# Shaping a minibinder against a Paenibacillus HIT family protein

The target is a HIT family protein from Paenibacillus.

Target sequence: MNNLNQDFTTLEYLARGTERQRSAYETLSKLKIMDVLHGYDPILVGTIPIHIDLPDSDLDIICEVHDFNGFKQWMVSEFGDLQDFRCVTRTVDGIRRIVANFRFQGWPIEIFGQPVPTKEQNGYRHMLIEHRILTILGDEGLSAIRELKSRGLKTEPAFAKLLKLEGDAYARLLEMVHWKEAEWIDFTEAWMGPKRAFPN

Starting binder sequence: MLSYEQLIQAIRRAGLSPGRARKVEAKVERFRQMPPEDRKQPLWNGLSSADKLEDDIEDILENPRLSPADRAALEAALERIRE

The predicted pose of the binder on its target:
Amino acid sequence: MNNLNQDFTTLEYLARGTERQRSAYETLSKLKIMDVLHGYDPILVGTIPIHIDLPDSDLDIICEVHDFNGFKQWMVSEFGDLQDFRCVTRTVDGIRRIVANFRFQGWPIEIFGQPVPTKEQNGYRHMLIEHRILTILGDEGLSAIRELKSRGLKTEPAFAKLLKLEGDAYARLLEMVHWKEAEWIDFTEAWMGPKRAFPN
Amino acid sequence: MLSYEQLIQAIRRAGLSPGRARKVEAKVERFRQMPPEDRKQPLWNGLSSADKLEDDIEDILENPRLSPADRAALEAALERIRE
Repeated sequence: MNNLNQDFTTLEYLARGTERQRSAYETLSKLKIMDVLHGYDPILVGTIPIHIDLPDSDLDIICEVHDFNGFKQWMVSEFGDLQDFRCVTRTVDGIRRIVANFRFQGWPIEIFGQPVPTKEQNGYRHMLIEHRILTILGDEGLSAIRELKSRGLKTEPAFAKLLKLEGDAYARLLEMVHWKEAEWIDFTEAWMGPKRAFPN
Repeated sequence: MLSYEQLIQAIRRAGLSPGRARKVEAKVERFRQMPPEDRKQPLWNGLSSADKLEDDIEDILENPRLSPADRAALEAALERIRE
């Protein structure tokens, strides 16, 4: 159940967004990034899509990749001449991952691949959860998250601190992917009521 | 200081673009300030802060024009991150 109408699987929403979101749209469109990554089910994730970016934020694109050598050759072929290009494969806990990094039109860009459908990757799931939280909390919540991030917190730790979650921020937020309407109603009542308080 | 300051200076002299240099320096500072138990904890993409910093340093070490002192600082940092 998703009460959000935003389609994050295409880039068109960026064209109607903030100045930085429109810049990202123009940059990614000039790269033809969604066409280049066709066949890898690309999704732009991270902070830009949900307006919690900092001035130095990356454009992060997740992909489903099973043929790592072919993907690496394709990245080199398409982006290898771009500034600061590098592409690295790394296996962690038996799962192979590939990361391409480069810069284009002032944007640092990261393309991340693993052998998992992109809508099942934590990058997408976290973004949807964070978007829903921000939609519920409104402008005050957005400002609070951006303030925490400006102090040096990464995104998920910032959300965990805002929501007073203990433990591993990434795991605790990811539990919310399984929330049903009742849990979201309880969350909304707790955070939109007269006694709402963000951490000091 | 085989240490934070030697590492930062080696990165600044490594011939990276200004934008990339700033990104790598910020990763070093964030890594240094985070609790040790978090440094190898997987992030949203399954790679840790240590993994990402290792990748950057390994890439910088491919530069044949690094001074011997800068190479040593980068190699020492890489060894410490891997521990």

All structures and binding outcomes here are predictions from modelled complexes, not measurements.

## The binder's second and third helices

Trial 1. The binder's Glu58, in helix 3, only grazes the target's Arg90. What happens when E58Q removes its charge?

Result: The mutation is predicted to be tolerated, with essentially no change, and the starting design remains the running best. Gln58 makes no lasting contact with the target, and there was probably little to lose.

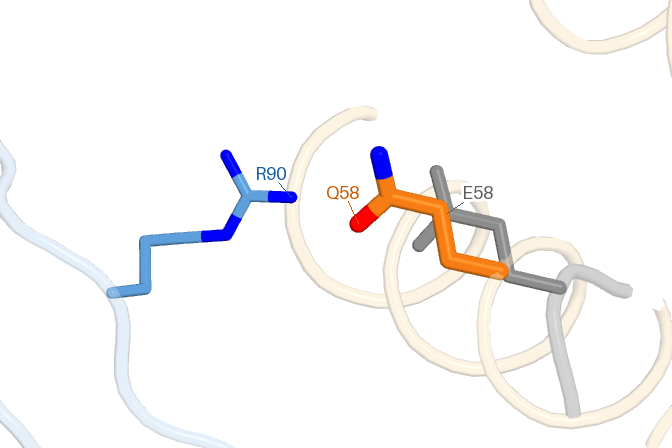
E58Q beside target Arg90, with the old side chain in gray, the new one in orange and the target in blue. Throughout, dashed lines are the polar contacts of just the one model drawn; the discussion ignores those that don't recur across predictions.

Trial 2. Ser17, in a binder loop just before helix 2, hydrogen-bonds to the target's Asp84. How does S17H fare?

Result: Computed binding goes down, so serine stays. His17 rests against target Gln83 and Arg103, and binder Gln41 gains contact with target Asp168. These apparently do not replace the small hydroxyl's bond to Asp84.

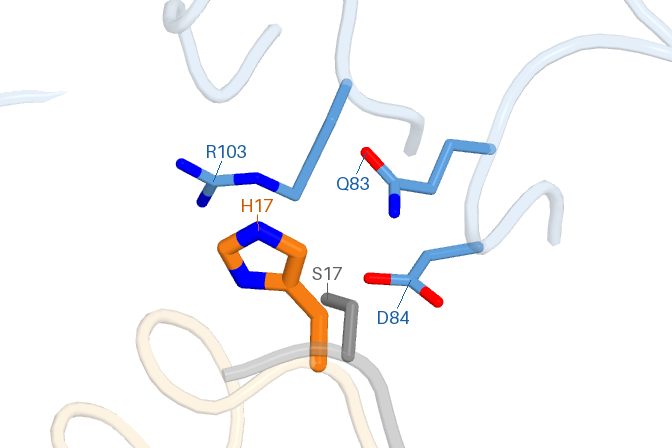
S17H with target Gln83, Asp84 and Arg103.

Trial 3. In helix 2, the binder's Arg20 lies against the target's Asp84 and Arg86, close to the latter's positive charge. What does R20H do?

Result: The modelled interaction gets weaker, and arginine is kept. His20 still touches Asp84 and hydrogen-bonds to Arg86. A long, positive side chain beside the acidic Asp84 may be worth more than relief from charge repulsion.

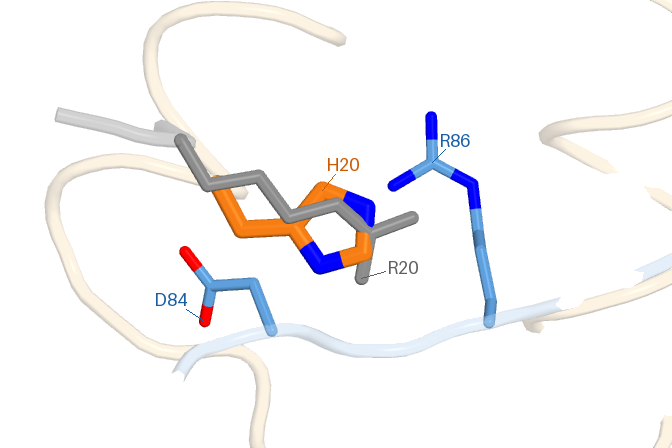
R20H with target Asp84 and Arg86.

Trial 4. Next door, the binder's Gly19 scarcely reaches the target's Arg103. What comes of adding an acidic side chain with G19E?

Result: Computed binding goes up sharply, and G19E enters the running best. Glu19 hydrogen-bonds to target Gln83 and leans on Arg103, while binder Glu58 gains a salt bridge to target Arg90. A negative charge likely suits the nearby arginine, and replacing glycine may also steady the helix.

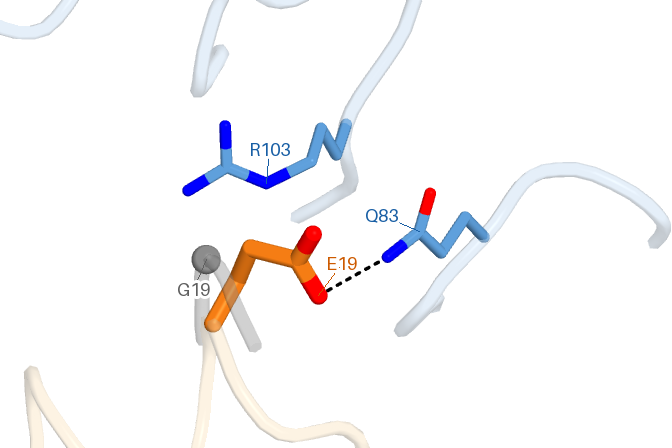
G19E with target Gln83 and Arg103.

## The connecting loop and its flanking helices

Trial 5. Leu47, in the binder loop between helices 2 and 3, nestles against the target's Arg90, Arg97 and Phe112. Does the change of shape in L47I matter?

Result: L47I is expected to reduce affinity and is dropped. Ile47 keeps Arg97 and Phe112 but loses Arg90. Binder Asn45 trades its backbone hydrogen bond to Arg97 for bonds to target Gln121 and the backbone of Asn122 and Gly123. Branching nearer the main chain may shift how the loop sits.

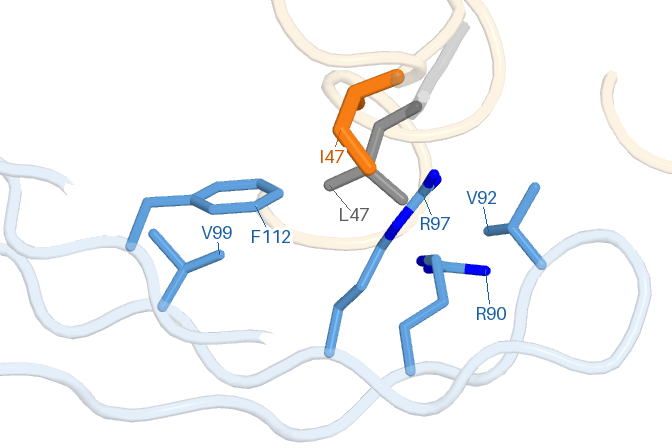
L47I with target Arg90, Val92, Arg97, Val99 and Phe112.

Trial 6. Binder Arg20 still contacts the target's Asp84 and Arg86. What if R20I makes it hydrophobic?

Result: This is predicted to be severely damaging, and Arg20 stays. The variant cannot be placed reliably on the target, so its contacts are unknown. Together with R20H, this suggests that the site prefers polar chemistry, which histidine partly supplies and isoleucine lacks.

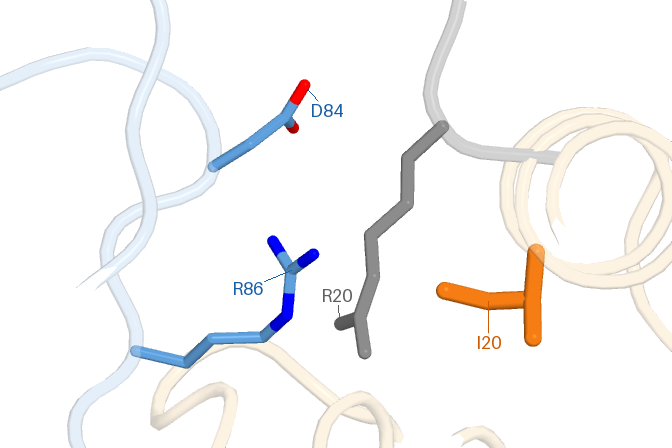
R20I overlaid on the earlier design's pose, with target Asp84 and Arg86.

Trial 7. The binder loop's Gly46 brushes the target's Val92 and Arg97. What is the effect of G46R?

Result: Computed binding drops steeply, so glycine is retained. No convincing bound arrangement emerges. Arginine might crowd the site, repel Arg97 or disfavor a backbone turn that glycine allows.

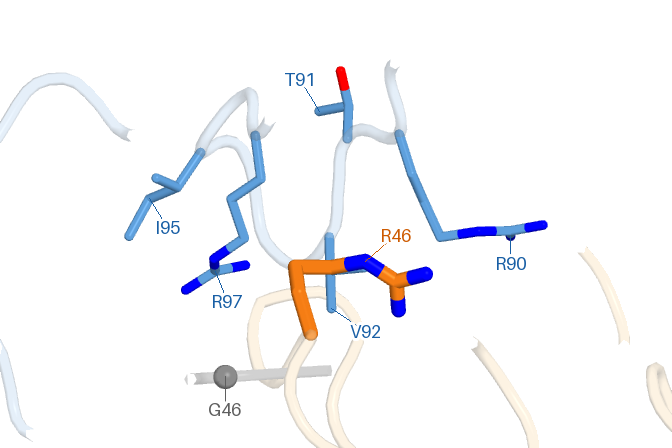
G46R overlaid on the earlier design's pose, with target Arg90, Thr91, Val92, Ile95 and Arg97.

Trial 8. In the same loop, binder Asn45 touches the target's Phe112 and hydrogen-bonds through its backbone to target Arg97. What does one extra methylene, N45Q, change?

Result: N45Q is expected to enhance affinity and joins G19E in the running best. Gln45 keeps the old contacts and adds hydrogen bonds to target Gln121 and the backbone of Gly123, probably because its amide reaches farther. Elsewhere, binder Leu47 exchanges target Arg90 for Val92, binder Lys27 no longer sits near the like-charged target Arg86, and binder Glu19 loses its bond to target Gln83.

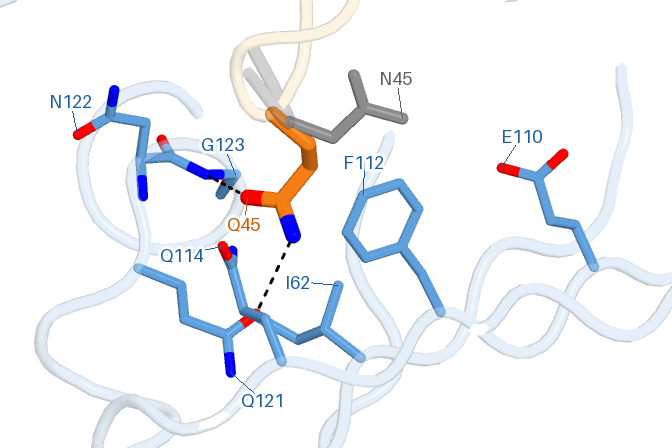
N45Q with target residues including Phe112, Gln121 and Gly123.

Trial 9. Binder Gln45 now engages the target's Arg97, Phe112, Gln121 and Gly123. How does an aromatic side chain, Q45Y, compare?

Result: The modelled interaction gets much weaker, and glutamine stays. Tyr45 holds on to Arg97 and Phe112 but loses the bonds to Gln121 and Gly123. Packing against target Arg90 also shifts from binder Glu54 and Asp55 to binder Leu47. The rigid ring seems unable to stand in for a flexible amide.

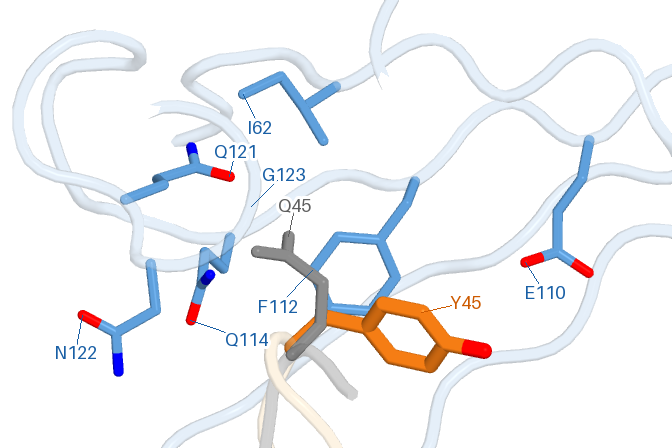
Q45Y with target residues including Phe112, Gln121 and Gly123.

Trial 10. In helix 3, the binder's Asp59 sits against the target's Arg86. What follows from D59I?

Result: The mutation is predicted to destabilize the complex and is left out. Ile59 touches Arg86 and also target Val88, but binder Arg20 loses contact with target Asp84. The added hydrophobic contact probably cannot repay the loss of a negative charge beside Arg86.

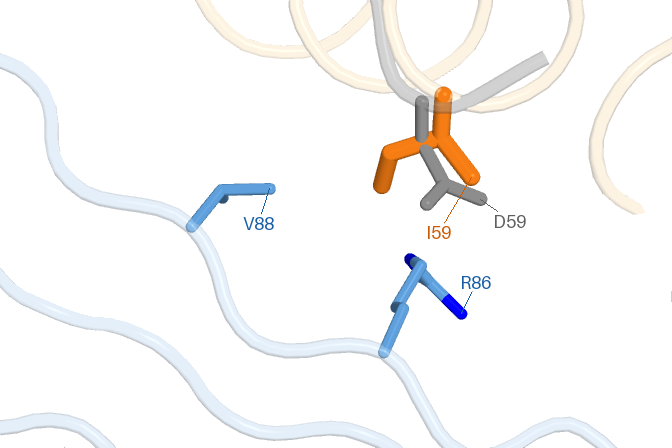
D59I with target Arg86 and Val88.

## Around the target's Asp168 and Tyr170

Trial 11. The binder loop's Gln41 hydrogen-bonds to the target's Asp168. What happens when Q41N shortens it?

Result: A large fall in computed binding leaves the running best unchanged. The variant has no dependable modelled position, so one can only infer that the shorter amide falls short of Asp168.

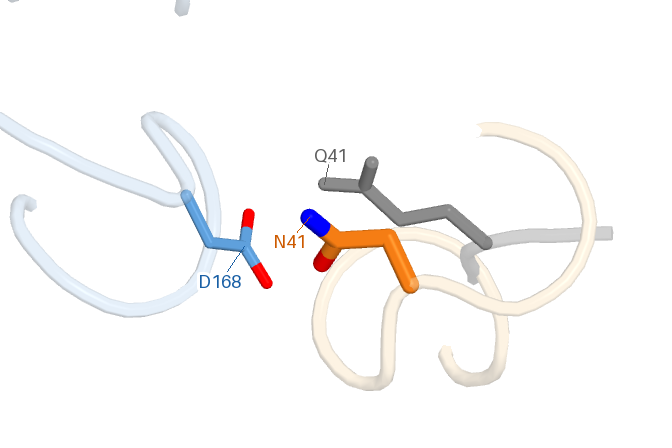
Q41N overlaid on the earlier design's pose, with target Asp168.

Trial 12. What about Q41P, which swaps the same binder glutamine, bonded to target Asp168, for a rigid ring?

Result: Q41P is expected to reduce affinity greatly and is discarded. The binder's placement is again uncertain. Proline cannot donate a hydrogen bond and may distort the loop, so both substitutions point to a need for glutamine's reach and amide.

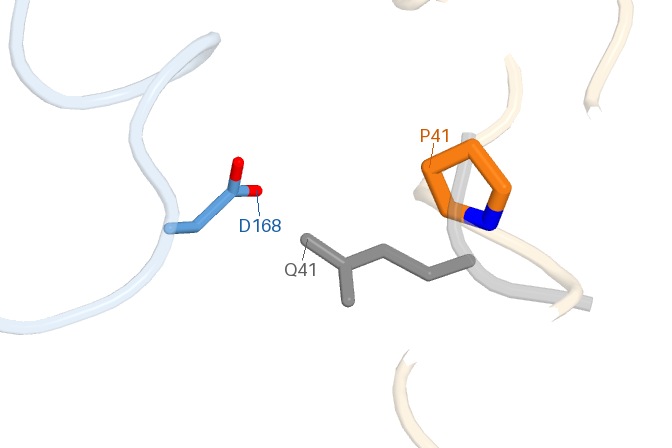
Q41P overlaid on the earlier design's pose, with target Asp168.

Trial 13. Farther along the loop, binder Leu43 rests on the target's Tyr170. What does removing its side chain with L43G do?

Result: Computed binding holds about level, and the running best keeps leucine. Gly43 makes only glancing contact with Tyr170, while binder Glu19 regains its hydrogen bond to target Gln83. Either the leucine contributes little or the recovered bond offsets its loss.

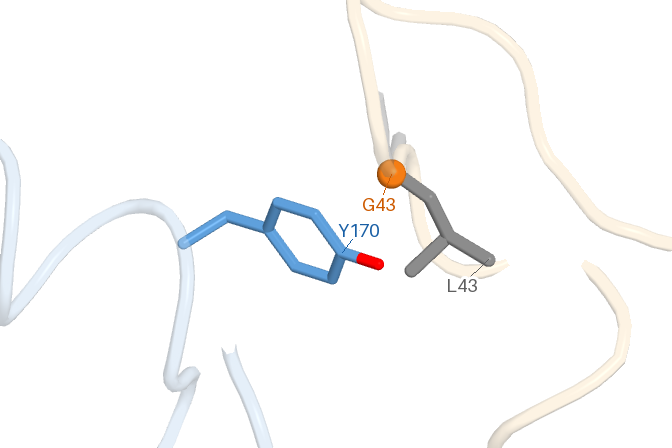
L43G with target Tyr170.

## The target's strands at Arg90 and Phe112

Trial 14. Glu54, in the binder's helix 3, lies along the target's Arg90 and forms a salt bridge with it. How does E54D, the same charge on a shorter arm, perform?

Result: E54D is predicted to destabilize the complex markedly, so glutamate remains. With no trustworthy bound structure, contacts cannot explain the size of the loss. Aspartate may reach Arg90 poorly, and it generally favors helices less.

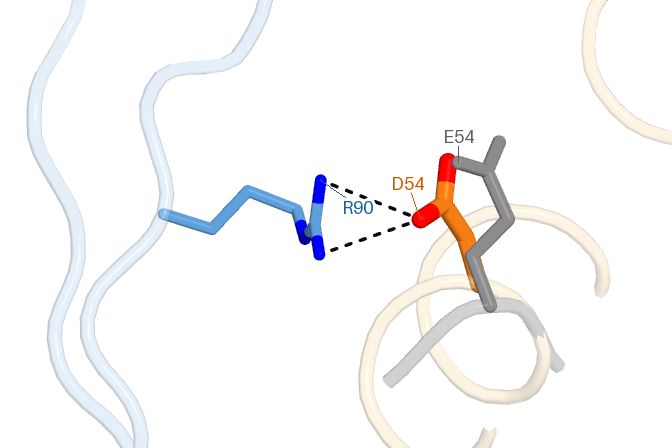
E54D overlaid on the earlier design's pose, with target Arg90.

Trial 15. The binder loop's Gln45 touches target Phe112 and bonds to target Arg97, Gln121 and Gly123. What does a nonpolar ring, Q45F, bring?

Result: The modelled interaction becomes far weaker, and Gln45 is kept. Phe45 retains Arg97 and Phe112 and meets target Asp60, but gives up the bonds to Gln121 and Gly123. Binder Lys52 gains a salt bridge to target Glu110, while binder Lys23 and Trp44 lose contact with target Pro108 and Ile62, respectively. As with tyrosine, bulk appears a poor trade for the amide's hydrogen bonds.

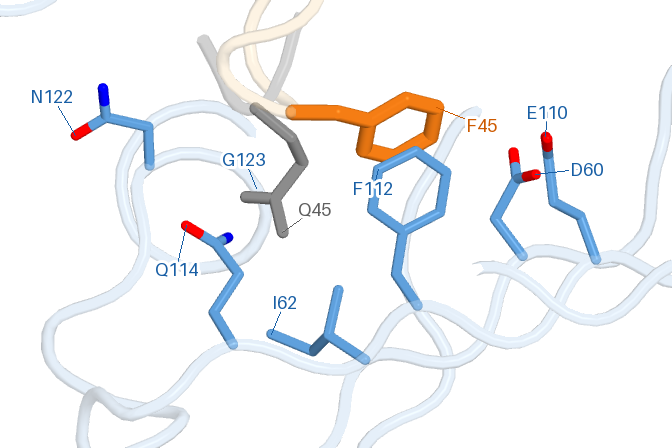
Q45F with target residues including Asp60, Ile62, Glu110, Phe112 and Gly123.

## What this target wants from a binder

The best design overall is G19E+N45Q, with computed binding far above that of the start.

Final binder sequence: MLSYEQLIQAIRRAGLSPERARKVEAKVERFRQMPPEDRKQPLWQGLSSADKLEDDIEDILENPRLSPADRAALEAALERIRE

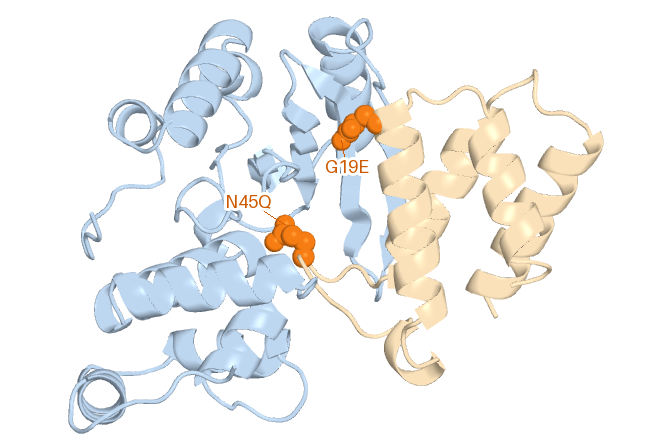
The whole final complex, with the target in pale blue, the binder in pale orange and the side chains changed by G19E+N45Q as orange spheres.

In the binder's loop, the predictions favor glutamine at position 41, facing target Asp168, and at 45, reaching target Gln121 and Gly123. They also favor keeping binder Gly46 and Leu47, whereas Leu43 looks dispensable. Binder Trp44 lies against target Val45, Asp60, Ile62 and Gly123, though no trial tests it.

On the helices, the predictions mostly favor complementary charges. Binder Glu19 meets target Arg103, and binder Arg20 joins the nearby loop's Ser17 at target Asp84. The binder's acidic Glu54, Asp55 and Glu58 form salt bridges with target Arg90, while binder Asp59 faces target Arg86.

The modelled outcomes argue against shortening the binder's Gln41 or Glu54, placing proline at 41, putting bulky groups at 17, 45 or 46, and making 20 or 59 hydrophobic. Length deserves as much care as chemistry, since a single methylene can move predicted binding in either direction.